# Minibinder mutants against a glutaredoxin family protein

The target is a glutaredoxin family protein with the sequence: MAIPDVVLLTKADCHLCTEARAAVERVTKSLGVQWTEQRIDSDPQLQERFAEEIPVVLVNGIQRDFWKIDEERLTRTLKKVLES

Starting binder: SLTAIVEEHHRLYPHLDTDRFIESAANLTDRLARQTSSGRKRRAYLRMRDRQRRRWAAIRAAD

Co-folded model of the target and the binder:
């Protein structure tokens, strides 16, 4: 059984991030999966890659959504990892 | 910036699902590109739109 590594990338002054946190929390809690938040403000490489797409959901290091988080899609993705 | 545009769009249409939100944000970016008299700003908007469409396509393909 594989344990998904769920990371939400955020930044300062991010109005979409409030909804993204709630969406990730709802999905991960329903599946018994943990998640972490990573601020990008002090990481130039993450800023270069992701600043215009924040908030970003990474699952096992792969971007699975950005801006507005689709809870059904995230649920499907996490179930596939859990079942693998 | 594109982030500011997207956040304003979300404030106006908070109920859109992700697919509709991405397409609606891309359409807004197109409209802004058509309305600006600055060639530099227009090219920047179009590059950002294309980048986000590619990101979205990659996400959907990984599904």
């Amino acid at each position: 059984m594989a344990i998904p590594d769920v990371v939400l990338l955020t930044k300062a002054d991010c109005h979409l991030c409030t909804e993204a946190r709630a969406a990730v929390e709802r999905v991960t809690k329903s599946l018994g999966v943990q998640w972490t938040e990573q601020r990008i403000d002090s990481d130039p490489q993450l800023q270069e890659r992701f600043a215009e797409e924040i908030p970003v959901v990474l699952v096992n290091g792969i971007q699975r959504d950005f801006w507005k988080i689709d809870e059904e899609r995230l649920t499907r993705t996490l179930k596939k990892v859990l079942e693998s | 910036s594109l982030t500011a545009i997207v956040e304003e769009h979300h404030r106006l249409y908070p109920h859109l699902d992700t697919d509709r939100f991405i397409e609606s944000a891309a359409n807004l970016t197109d409209r802004l590109a058509r309305q600006t008299s600055s060639g530099r700003k227009r090219r920047a908007y179009l590059r950002m739109r294309d980048r986000q469409r590619r990101r979205w396509a990659a996400i959907r393909a990984a599904d």

All structures and binding effects described here are computed, not measured.

## R55P

In the starting design, the first template, binder R55 on helix 3 forms a salt bridge with target E53 and hydrogen bonds to target Q63 and the R49 backbone. By the model's reckoning, the R55P mutant is a far weaker binder than the template. It cannot be placed reliably on the target, probably because proline, lacking a backbone NH, disrupts the helix.

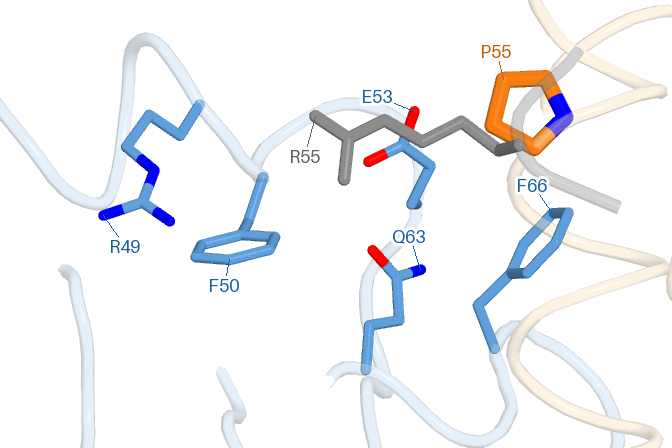
R55P laid onto the template's pose, with the old side chain gray, the new one orange and target R49, E53 and Q63 blue. Here and below, any dashes link polar atoms that lie close in one sampled model; the text counts only contacts that most of the models share.

## Q52G

Binder Q52, on helix 3, hydrogen bonds to target E53 and lies against target F66 and W67. The predicted effect of Q52G is that binding gets weaker. No dependable pose emerges. Glycine offers the aromatic rings no side chain and may also loosen the helix.

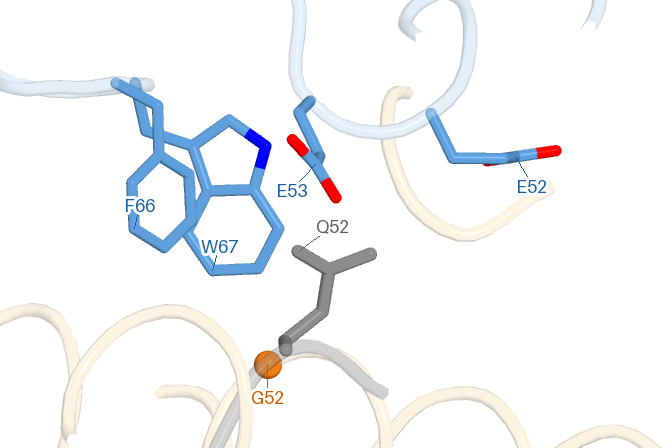
Q52G beside target E53, F66 and W67.

## T3Q

Binder T3, early in helix 1, hydrogen bonds to target E52 and the A51 backbone. The computed effect of T3Q on affinity is highly beneficial, and this mutant becomes the template. Q3 rests against target K11 and hydrogen bonds to the target's I54 backbone. Its longer reach may explain the gain, and glutamine also suits a helix better than β-branched threonine.

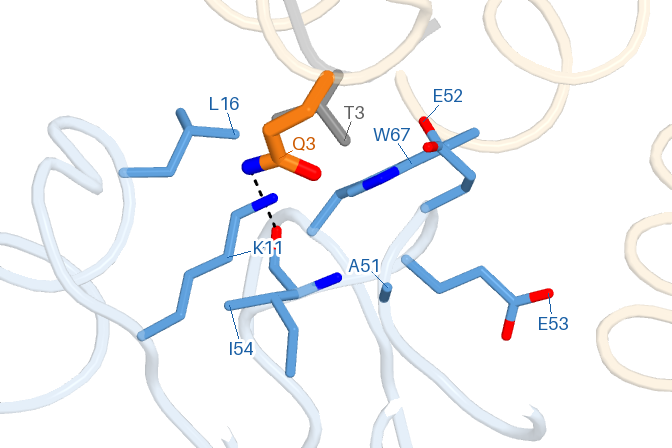
T3Q with target K11, A51, E52 and I54.

## D63E

The binder's C-terminal D63 forms salt bridges with target R73 and R76. For the D63E mutant, the predicted strength of binding shrinks sharply. The model finds no convincing placement. The charge is conserved, so the extra length may be at fault, but no contacts are available to explain so large a loss.

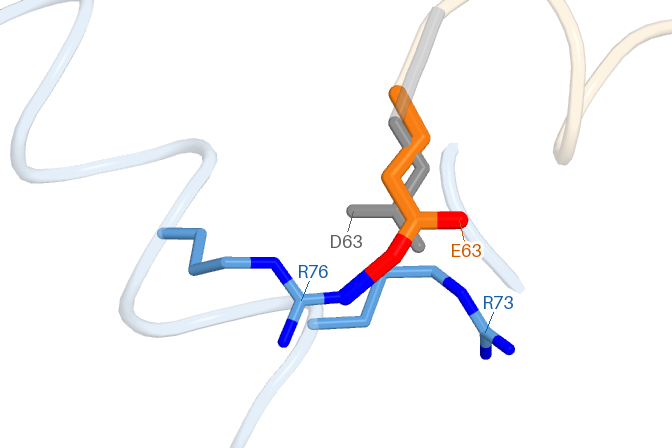
D63E near target R73 and R76.

## T18S, T29F and Q52A

On binder helix 2, T18 touches target K68 and D70, while T29 has no lasting contact. Binder Q52 lies against target E53, F66 and W67. Modelled affinity after T18S, T29F and Q52A is greatly improved, and all three enter the template.

S18 keeps those neighbors and adds a hydrogen bond to the target's K68 backbone. F29 finds no steady partner, and A52 touches target W67, as binder M48 now does. Alanine plausibly supports the helix where glycine did not, but no single mutation can be credited.

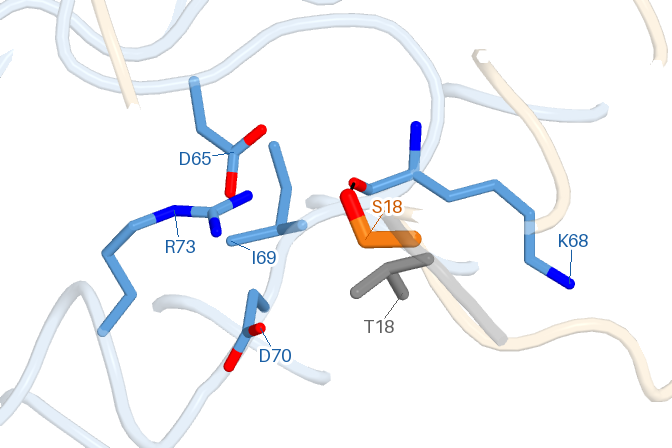
T18S with target K68 and D70.

## V6I and D63K

Binder V6, on helix 1, sits against target W67. Binder D63 touches target R73, pairs with R76 and hydrogen bonds through its backbone to K80. Given V6I and D63K, the model would expect greatly diminished binding.

I6 keeps target W67 and adds L16, but K63 has no stable partner, and binder R55 loses target E53. Repulsion between lysine and the target's basic patch is a plausible cause, though the bulkier I6 may contribute.

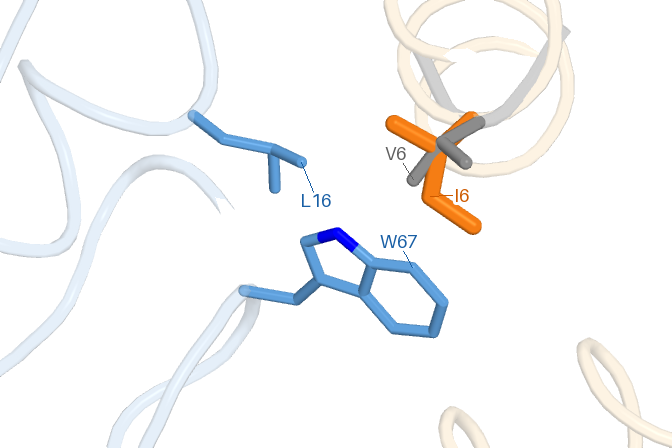
V6I with target L16 and W67.

## R55N and D63Q

Binder R55 pairs with target E53 and touches F66, while binder D63 engages target R73, R76 and K80. By the model's reckoning, the R55N and D63Q mutant is about as good a binder as the template, which stays.

N55 hydrogen bonds to target E53 and still touches F66. The binder's new Q63 keeps the same partners, now hydrogen bonding to target R76. Neutral amides apparently can stand in for these charged groups, at least together.

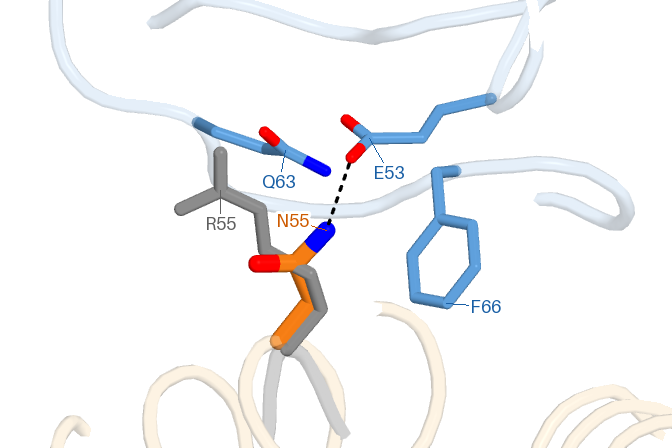
R55N with target E53, Q63 and F66.

## E7L and S18H

Binder E7, on helix 1, hydrogen bonds to the backbone of target H15 and L16, and binder S18 to that of target K68. The predicted effect of E7L with S18H is that binding gets much weaker.

L7 still touches the same residues, but its side chain cannot hydrogen bond. H18 keeps its backbone bond and adds contacts with target D65 and I69. The lost polar anchor may outweigh these additions, or histidine may crowd the target loop.

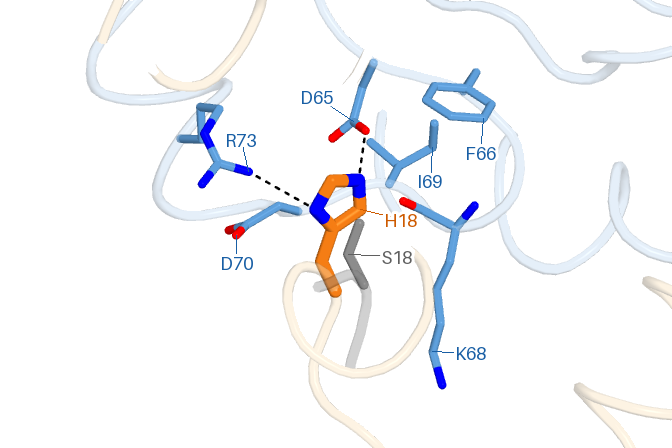
S18H with target D65, K68, I69 and D70.

## I22Y and I59L

Binder I22, on helix 2, touches target F66, and binder I59, on helix 3, nestles against target R64, D65, F66 and R73. The computed effect of I22Y with I59L on affinity is severely detrimental.

The binder shifts. Y22 hydrogen bonds to the backbone of target F66 and K68, L59 retains only target R73, and the binder's P14 and L16 lose their backbone bonds to target K68. The larger ring or the altered branching may push the binder off its seat.

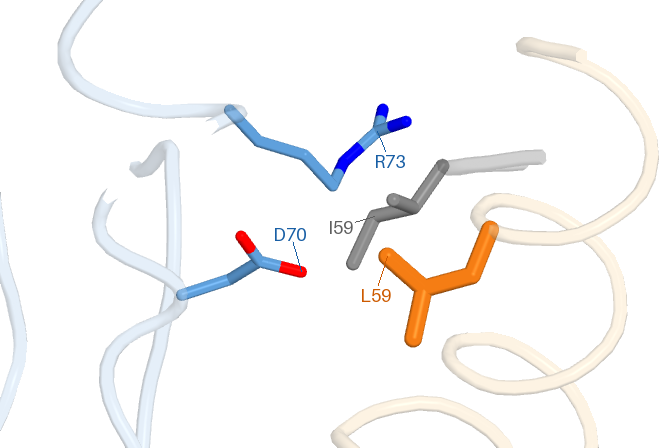
I59L with target D70 and R73, the old binder laid onto the new pose.

## Q3M and M48V

Binder Q3 contacts target K11 and the I54 backbone, and binder M48, on helix 3, lies against target E52 and W67. For the Q3M and M48V mutant, the predicted strength of binding stays roughly level, and the template is kept.

Both M3 and V48 touch target E52 and W67. This suggests that a long, flexible side chain at binder position 3 matters more than a particular hydrogen bond.

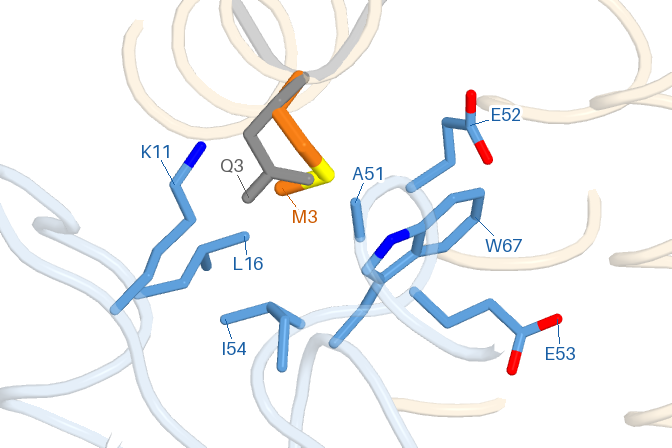
Q3M with target K11, E52, I54 and W67.

## F21D

Binder F21, on helix 2, leans against target W67 and K68. Modelled affinity after F21D is drastically reduced. The mutant has no well-defined placement. A short carboxylate probably cannot replace the ring's nonpolar surface, and it is costly to bury beside tryptophan, even with a lysine nearby.

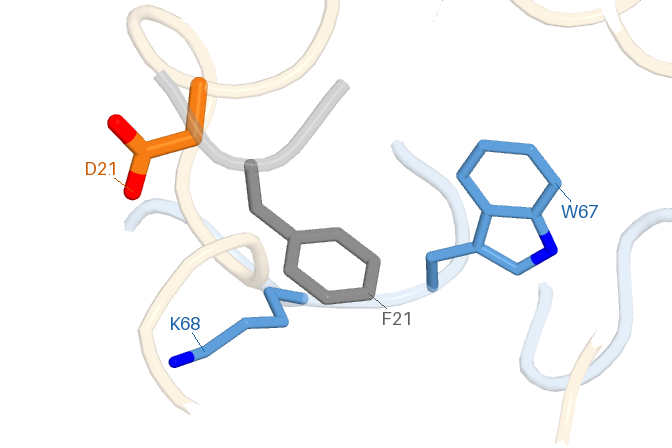
F21D laid onto the template's pose, with target W67 and K68.

## H10L, Y13K and H15M

Binder H10, on helix 1, hydrogen bonds to target E19 and touches target L16 and K68. In the following binder loop, Y13 and H15 only graze target K68. Given H10L, Y13K and H15M, the model would expect much diminished binding.

L10 keeps only target L16, and neither K13 nor M15 makes lasting contact. Losing the bond to target E19 may matter, as may adding positive charge near target K68, but the effects cannot be separated.

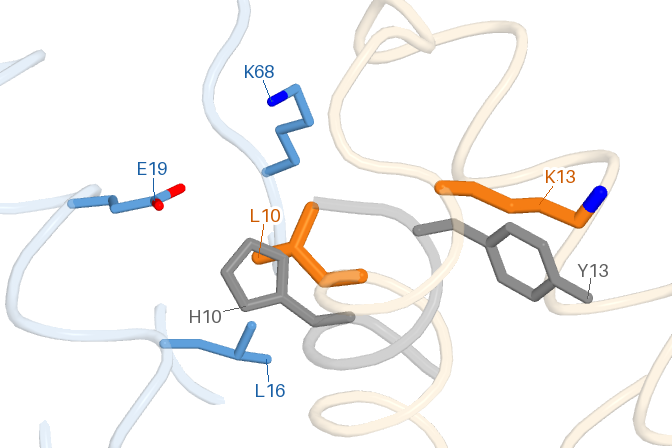
H10L and Y13K with target L16, E19 and K68.

## L2P and L16F

Binder L2, at the start of helix 1, brushes target E52, and the binder's loop residue L16 hydrogen bonds through its backbone to target K68. By the model's reckoning, the L2P and L16F mutant binds about as well as the template, which is retained.

P2 has no steady contact, and F16 keeps the backbone bond, which needs no particular side chain. Proline is probably tolerated because a helix's first turn does not rely on its NH groups.

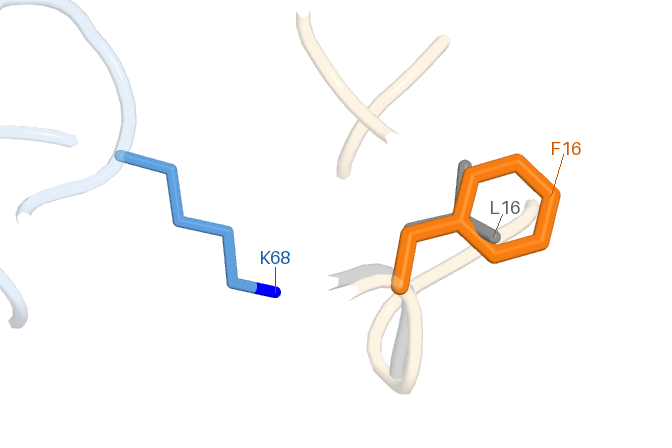
Binder L16F beside target K68.

## R51Y and R55Q

Binder R51 and R55, a turn apart on helix 3, both form salt bridges with target E53, and R51 also hydrogen bonds to the target's R49 backbone. The predicted effect of R51Y with R55Q is that binding gets weaker.

Y51 hydrogen bonds to target E53, and Q55 to target Q63. A neutral residue 55 was tolerated earlier with R51 present, so this acidic patch may need some positive charge opposite it.

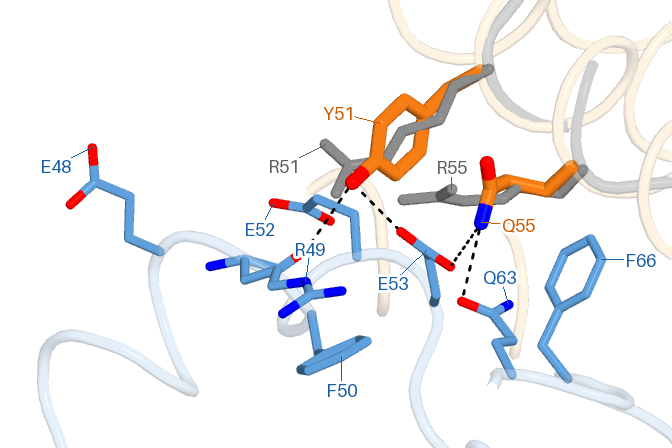
R51Y and R55Q with target R49, E53, Q63 and F66.

## M48V and W56L

On binder helix 3, M48 touches target E52 and W67, while W56 only skims target F66. The computed effect of M48V with W56L on affinity is beneficial, and this mutant becomes the template.

V48 and L56 keep much the same contacts. Elsewhere, binder R47 and R51 gain salt bridges with target E52, and binder I22 reaches target W67. Smaller side chains may let the helices settle better. M48V brought no gain alongside Q3M, which hints at a role for W56L without isolating it.

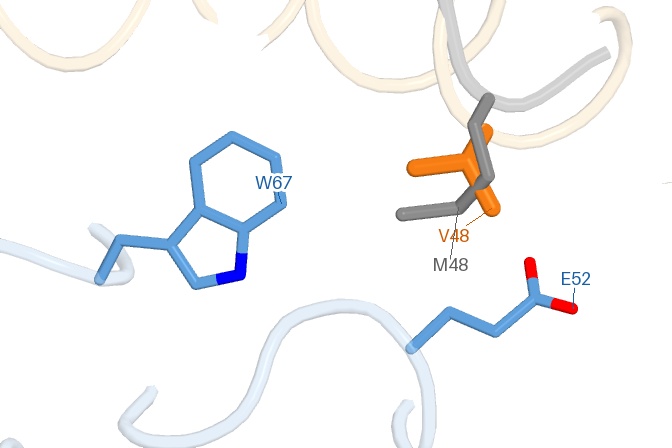
M48V with target E52 and W67.

## E7M, D19E and I59D

Binder E7 bonds to the backbone of target H15 and L16. Binder D19, on helix 2, pairs with target R73 close to D70, and binder I59 covers target R64 through F66 and R73. For the E7M, D19E and I59D mutant, the predicted strength of binding shrinks.

M7 lies against target C14, H15 and L16, hydrogen bonding only through its own backbone. E19 disengages. D59 pairs with target R73 but sits near the like-charged D70. That salt bridge probably cannot repay the lost packing and polar contacts.

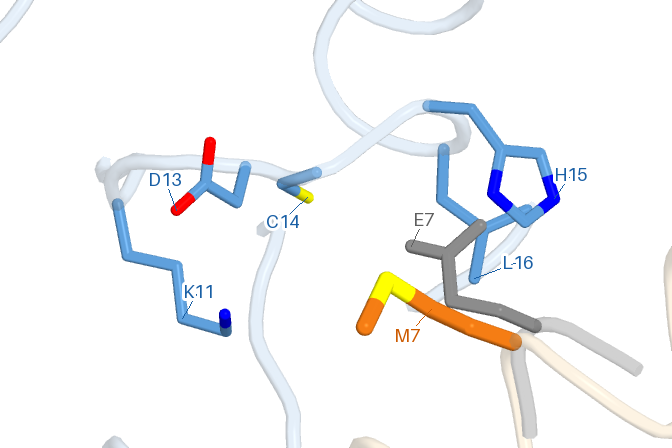
E7M with target C14, H15 and L16.

## F29W

Binder F29, on helix 2, makes only glancing contact with target W67. Modelled affinity after F29W is reduced. W29 engages no more closely, while binder V48 loses target E52 and W67, and binder R47 loses its salt bridge to E52. The larger ring may act indirectly by displacing helix 3.

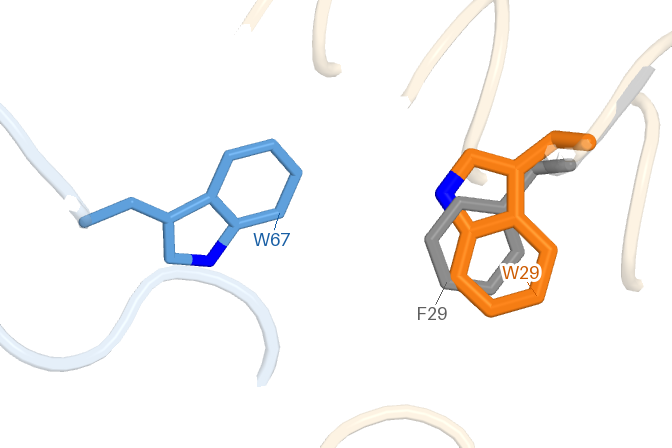
F29W near target W67.

## D19W, R47K and I59W

Binder D19 pairs with target R73, binder R47 on helix 3 pairs with target E52, and binder I59 covers target R64 through F66 and R73. Given D19W, R47K and I59W, the model would expect sharply diminished binding.

W19 and K47 make no lasting contact, and W59 leaves the target strand to lie against D70 and R73, hydrogen bonding to D70. Lost salt bridges and a ring too large for its site may both contribute.

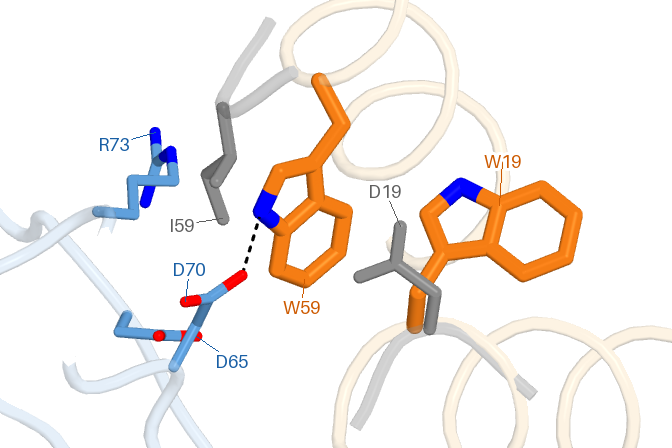
I59W and D19W with target D65, D70 and R73, the old binder laid onto the new pose.

## The final design and what the target wants

The best design carries T3Q, T18S, T29F, M48V, Q52A and W56L. It is predicted to bind far more strongly than the start, with a confidently modelled interface.

Final binder: SLQAIVEEHHRLYPHLDSDRFIESAANLFDRLARQTSSGRKRRAYLRVRDRARRRLAAIRAAD

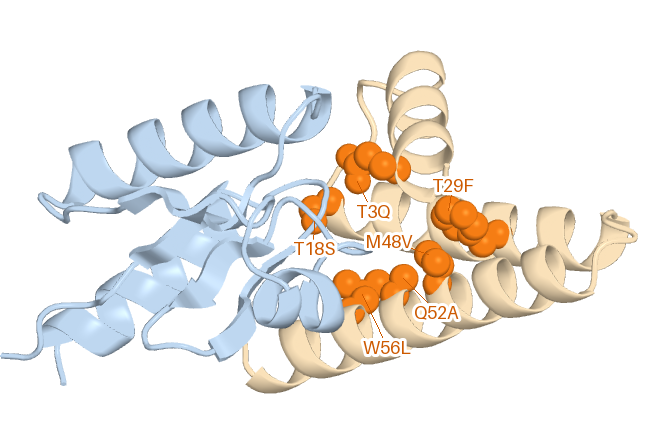
The final complex, with the target pale blue, the binder pale orange and side chains that differ from the start as orange spheres.

The predictions favor nonpolar cover for target F66 and W67, supplied by binder V6, F21, I22, V48 and A52, with an aromatic ring at 21 and a small helix former at 52. Isoleucine appears to suit binder position 59 against the target strand: every mutant replacing it fares worse, though each carries other mutations.

Around this core, they favor a long side chain at binder position 3, hydrogen bonding from binder E7 and H10 to the target helix spanning H15 to E19, and a small polar residue at 18 beside target K68. Binder arginines suit target E52 and E53. Opposite target R73 and R76, aspartate suits binder position 63, and glutamine is tolerated alongside R55N.

The predictions disfavor proline at binder position 55, glycine at 52, aspartate at 21, tryptophan at 29, and glutamate, or probably lysine, at 63.